Designing a nanobody against thiamine diphosphokinase

A surface that mixes exposed hydrocarbon with charged side chains poses a chemical problem: a binder must cover the greasy parts without stranding polar groups away from water. This site on thiamine diphosphokinase from Williamwhitmania taraxaci presents such a mixture across helices and loops. All structures and outcomes here are computed rather than measured, so read every effect on binding as a prediction.

Target sequence: MICMLLDKEFDAVILANGQYPTHETPVRVLRRAKYLLCCDGAAVKHLGKGRVPDAVVGDLDSLPIEVKSVFADKLHHDPDQNSNDLTKAIMFCRKNGFKSVAIIGATGLREDHTIGNVALMVSYAQQGMEVVMVTDTGVLLPMLSSGVVQSFEGQQVSLFSFDTQTKLTTQNLKYPLTNATLDMWWQGTLNESLGNQFSLEFAPGPLVVYSLFEDCR

Starting nanobody: QVQLVETGGGLVQAGGSLRLSCVASGGNSIILTMGWFRQAPGKERDFVAGIIIGTGITYYQDSVKGRFTISRDNAKNTVYLQMNSLKPEDTAVYYCKALYIPLDDENKVHDVWGRGTLVTVSS

Numbering runs sequentially along each chain, not by an antibody scheme. Swaps are always in the binder, and target residues are marked as such. Each variant is compared with the reference, the best design so far.

1. S29V/I101T/N107D. In CDR1, S29 has no steady partner. In CDR3, I101 grazes target K49, while N107 rests on target Q19 and L109 and hydrogen-bonds with target Y20 and K45. The variant ranks higher and becomes the reference. D107 keeps the bond to the target Y20 backbone and forms a salt bridge with target K45, while binder E106 gains one with target K49. V29 and T101 make no steady contact, so charge pairing is the likeliest explanation, though no swap is isolated.

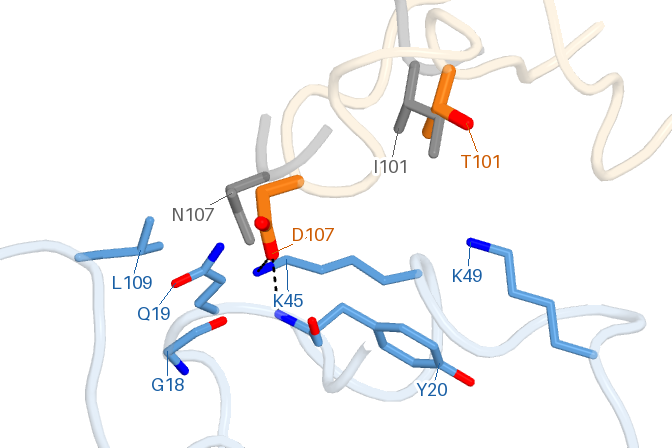
N107D and I101T near target Y20, K45 and K49, with old side chains gray, new ones orange and target residues blue. Throughout, dashed lines are the polar contacts of just the one model drawn; the description keeps to bonds found in a majority of the models.

2. Y59S/E106Q. Y59 in CDR2 lies against target E66 and V70, and E106 in CDR3 pairs with target K49. Predicted binding is much stronger, and both swaps carry forward. S59 hydrogen-bonds to target S69 and still touches V70, while Q106 hydrogen-bonds to target K49. Binder L32 now reaches target L47, and binder F47 reaches target I65. The smaller serine may let the surfaces settle closer.

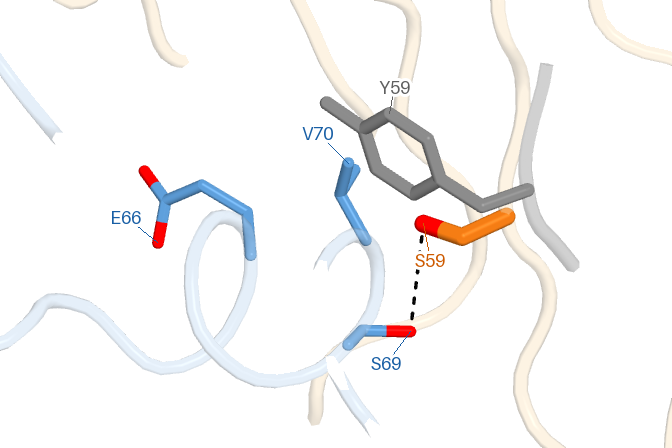
Y59S beside target E66, S69 and V70.

3. L32A/D107Y. L32 in CDR1 covers target V44 and L47, and D107 holds target Y20 and K45. The predicted effect is strongly negative, so the reference stays. A32 keeps only target L47. Y107 hydrogen-bonds to target Q19 but gives up the salt bridge and backbone bond. Losses at either position could be responsible.

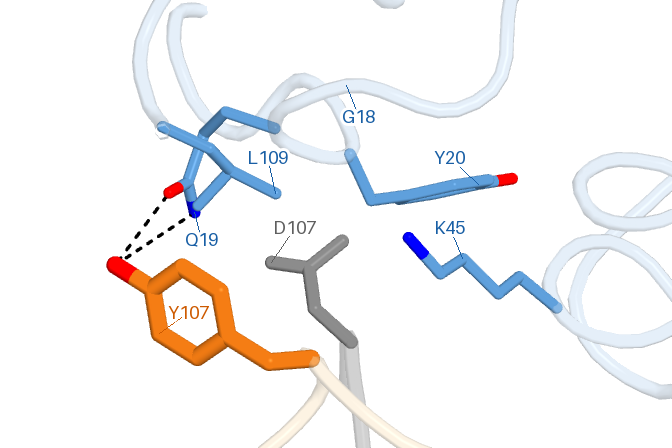
D107Y among target Q19, Y20, K45 and L109.

4. T33L/Q106W. T33 in CDR1 only brushes target L47 and E66, and Q106 bonds to target K49. The variant ranks about level with the reference and is not kept. L33 nestles against target L47, E66, V67 and V70, and W106 against target Y20 and K49. The added packing brings no clear gain, perhaps because the lost hydrogen bond offsets it.

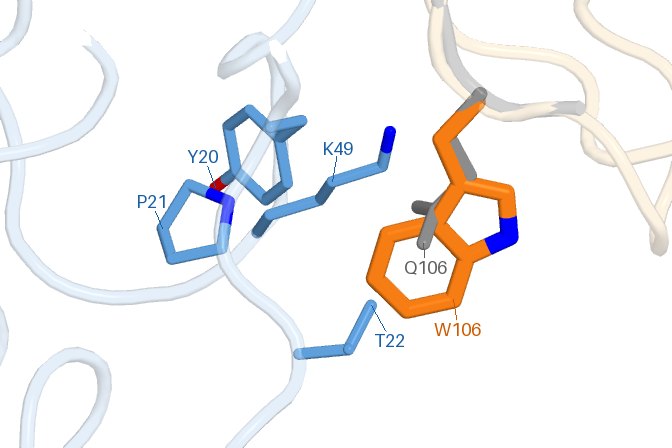
Q106W near target Y20 and K49.

5. T33W/I52K/D107H. T33 skims target L47 and E66, I52 in CDR2 sits on target L47 and V70, and D107 pairs with target K45. By the model, this variant is far less likely to bind. It cannot be placed reliably, so its contacts are unknown. Added bulk, a charge on a greasy patch and loss of the acid are all plausible causes.

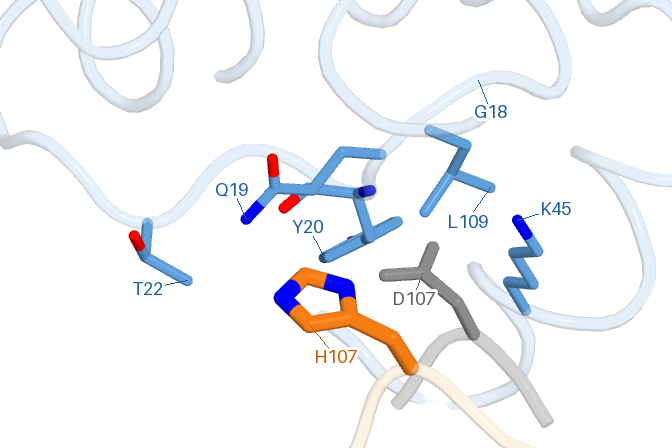
D107H laid onto the reference pose, near target Q19, Y20 and K45.

6. T33S/D107L. T33 lies at the fringe of target L47 and E66, while D107 engages target Q19, Y20, K45 and L109. The pair ranks far lower. S33 grazes target E66. L107 touches target L109 and bonds to target K45 through its own backbone, but its side chain can make no polar links. Since T33 contributes little contact, losing the aspartate probably matters more.

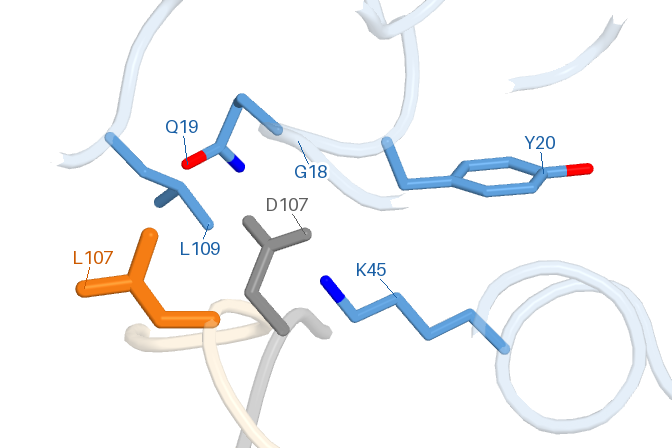
D107L with target Y20, K45 and L109.

7. K97R/D107Y. Both original CDR3 residues form salt bridges, K97 with target E66 and D107 with target K45. The swaps are predicted to destabilize the complex greatly, and no trustworthy arrangement emerges. D107Y also appears in variant 3, so the arginine cannot be blamed on this evidence.

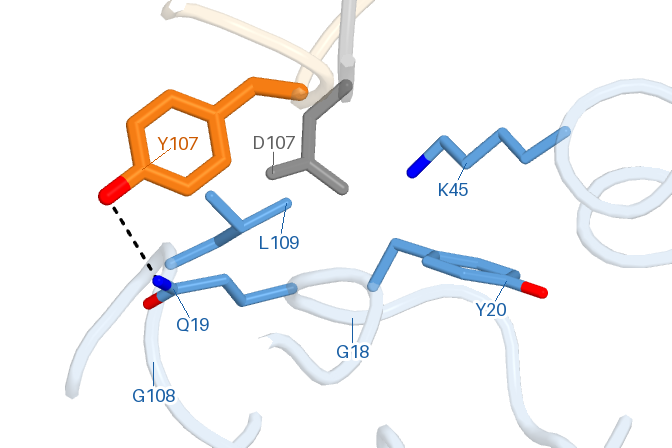
D107Y near target Q19, K45 and L109.

8. I57P/T101I/Q106L. I57 in CDR2 lightly touches target V52 and V70, T101 has no steady partner, and Q106 bonds to target K49. Predicted binding is much weaker. P57 rests on target V70, I101 and L106 merely brush target K49, and binder D107 loses its packing against target K45. The missing hydrogen bond may matter, or proline may strain the CDR2 backbone.

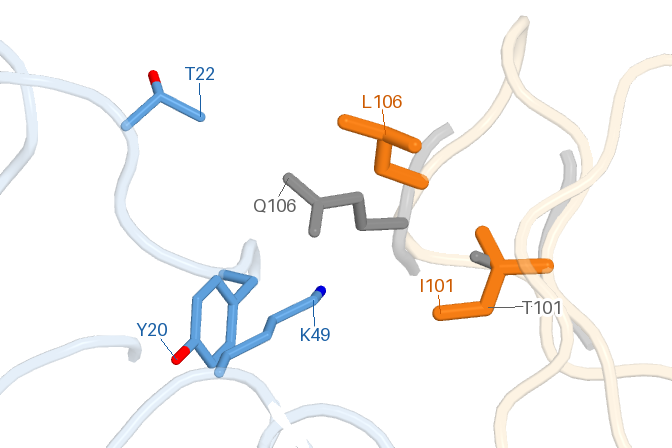
Q106L and T101I near target Y20, T22 and K49.

9. S59Y/Q106L/D107N. S59, Q106 and D107 make polar links to target S69, K49 and K45, respectively. The result ranks far below the reference. Those links vanish, although Y59 lies on target E66, S69 and V70 and L106 on target Y20. N107 retains the bond to the target Y20 backbone, which suggests that this bond alone cannot make up for the losses.

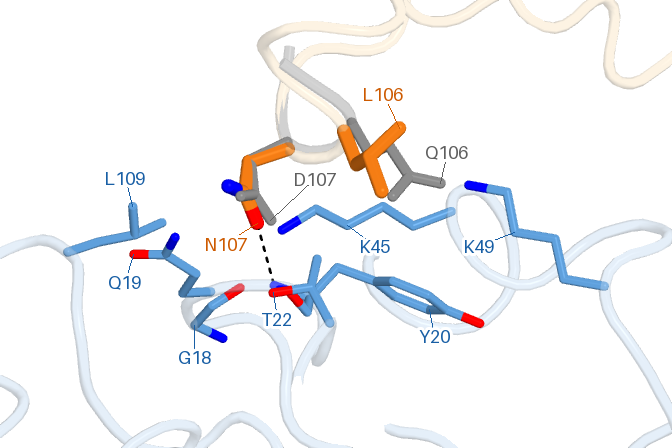
D107N and Q106L beside target Y20, K45 and K49.

10. G54A/S59Y/Q106L. G54 in CDR2 just reaches target G48, while S59 and Q106 bond to target S69 and K49. Here the predicted effect is negative. A54 meets target G48, and Y59 and L106 sit as in variant 9. Binder L32 loses target L47, and binder F47 loses target I65 and S69. The milder decline than in variant 9 fits a benefit from keeping D107, though A54 could also help.

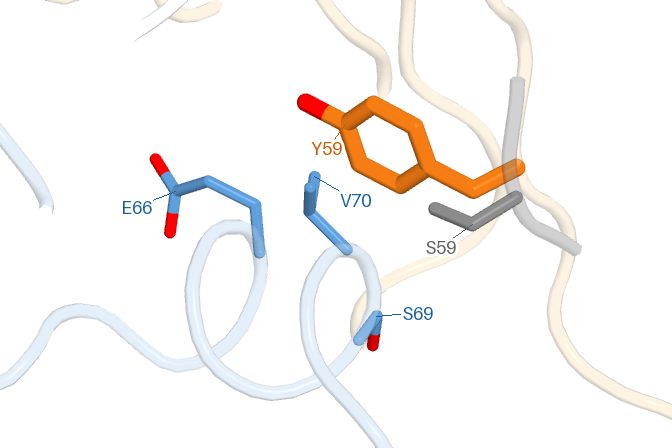
S59Y against target E66, S69 and V70.

11. I52Y/S59T/L99H. I52 covers target L47 and V70, S59 bonds to target S69, and L99 in CDR3 lies on target P64 and E66. The model makes binding far less likely and settles on no dependable placement. Rings with polar groups may fit poorly where aliphatic side chains sit, but there are no contacts to confirm this.

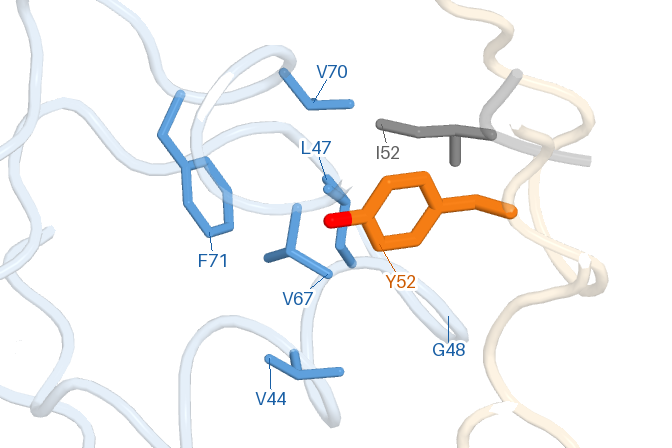
I52Y near target L47, V67 and V70.

12. L32M/I52W/D107I. L32 and I52 share the hydrophobic patch of target V44, L47 and V70, and D107 pairs with target K45. This combination ranks much lower, and its geometry is uncertain. Tryptophan may crowd the patch, although removing the aspartate could be enough to explain the result.

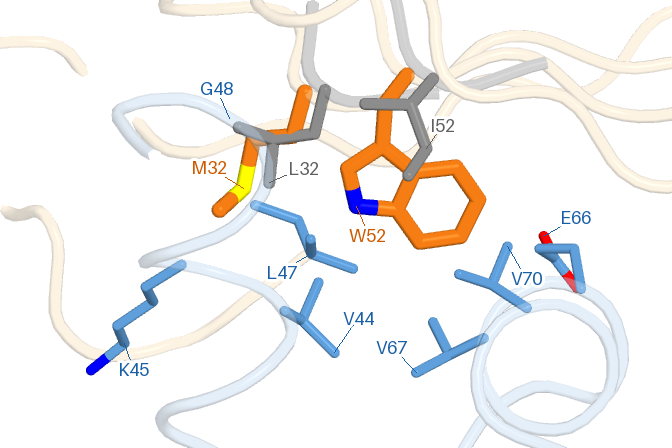
I52W and L32M around target V44, L47 and V70.

13. L32D/T55N/D107E. L32 contacts target V44 and L47, T55 in CDR2 grazes target G48, and D107 links target Y20 and K45. Predicted binding weakens sharply. D32 hardly reaches target L47, N55 still grazes target G48, and E107 keeps only target L109. Binder Q106 also loses its hydrogen bond. Glutamate preserves the charge but not the salt bridge, so length appears to matter, and an acid facing hydrocarbon at position 32 probably adds a cost.

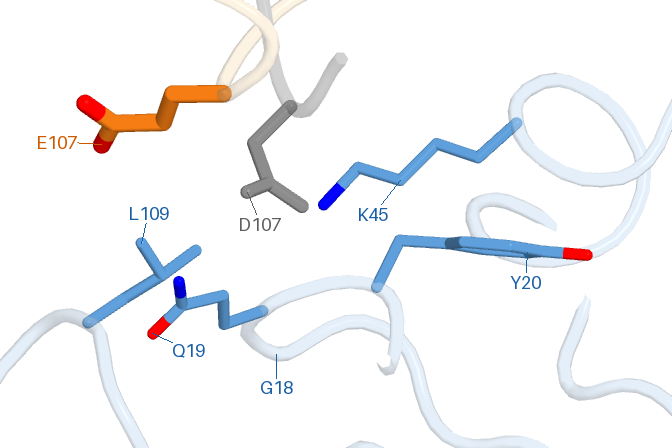
D107E beside target Y20, K45 and L109.

14. S59Y/L99V. S59 touches target S69 and V70, and L99 touches target P64 and E66. A large destabilization of the complex is predicted. Y59 keeps only target V70, and the shorter V99 scarcely meets target V44 and E66. Binder L32 and F47 lose contacts, as they do whenever tyrosine returns, supporting the idea that its ring holds the surfaces apart.

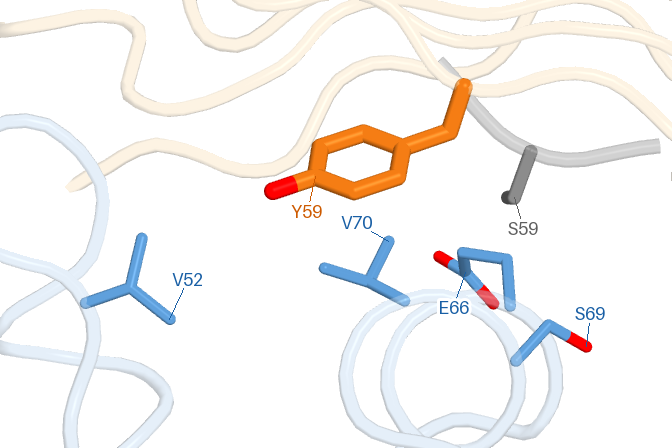
S59Y with target V52, E66, S69 and V70.

15. L32I/S59A/L99I. L32 rests on target V44 and L47, S59 bonds to target S69, and L99 meets target P64 and E66. The variant ranks lower. Both isoleucines keep these partners, and I32 adds target G48. However, A59 lacks the hydrogen bond, and binder D107 loses packing with target K45 and L109. Small size alone may not suffice at position 59, or the altered branching may shift the loops.

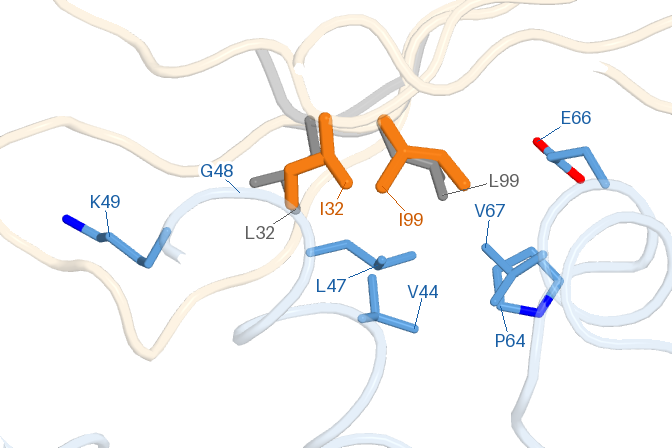
L99I and L32I near target V44, L47, P64 and E66.

16. L32Y/D107I. L32 sits on target V44 and L47, and D107 engages target Q19, Y20, K45 and L109. The predicted effect is large and negative. Y32 trades target L47 for K45, and I107 retains only target L109. Binder Q106 exchanges its bond to target K49 for a backbone bond to target K45. Hydrocarbon again seems a poor substitute for the aspartate, though the tyrosine may contribute.

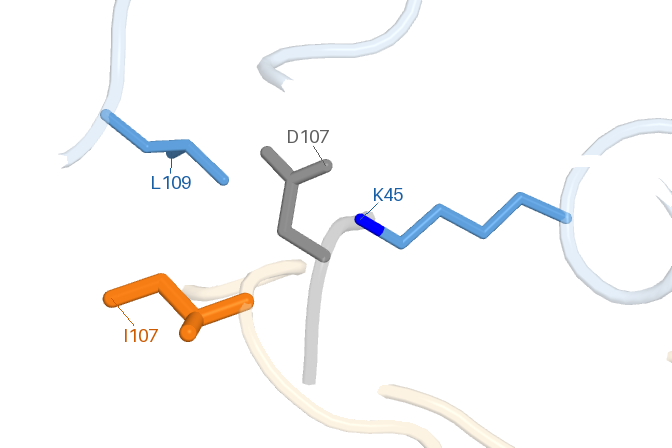
D107I near target K45 and L109, with the reference laid onto the new pose.

The best design is variant 2, which carries S29V/Y59S/I101T/E106Q/N107D. It ranks far higher than the start, and its interface is modelled with confidence.

Final nanobody: QVQLVETGGGLVQAGGSLRLSCVASGGNVIILTMGWFRQAPGKERDFVAGIIIGTGITSYQDSVKGRFTISRDNAKNTVYLQMNSLKPEDTAVYYCKALYTPLDDQDKVHDVWGRGTLVTVSS

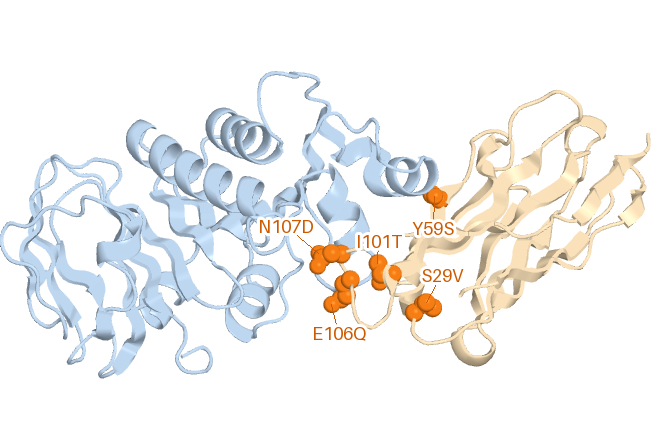
The whole final complex, with the target pale blue, the binder pale orange and side chains that differ from the start as orange spheres.

The predictions favor short, well-placed polar side chains around a hydrophobic patch. The clearest pattern is aspartate at binder position 107, pairing with target K45 and bonding to the target Y20 backbone. Every variant that replaces it ranks far lower, though always alongside other swaps. Position 59 appears to want a small hydroxyl-bearing residue, serine, facing target S69, and glutamine at 106 supplies a hydrogen bond to target K49.

The favored design also keeps aliphatic L32 and I52 over target V44, L47 and V70, with binder V109 against target V44. Framework F37 and F47 cover target I65 and E66, L99 rests on target P64, and K97 pairs with target E66. The predictions argue against tyrosine at 59 and, less directly, against charges or rings at 32 and 52 and leucine at 106. Extra packing that comes with the loss of an existing polar link brings no predicted advantage in these variants.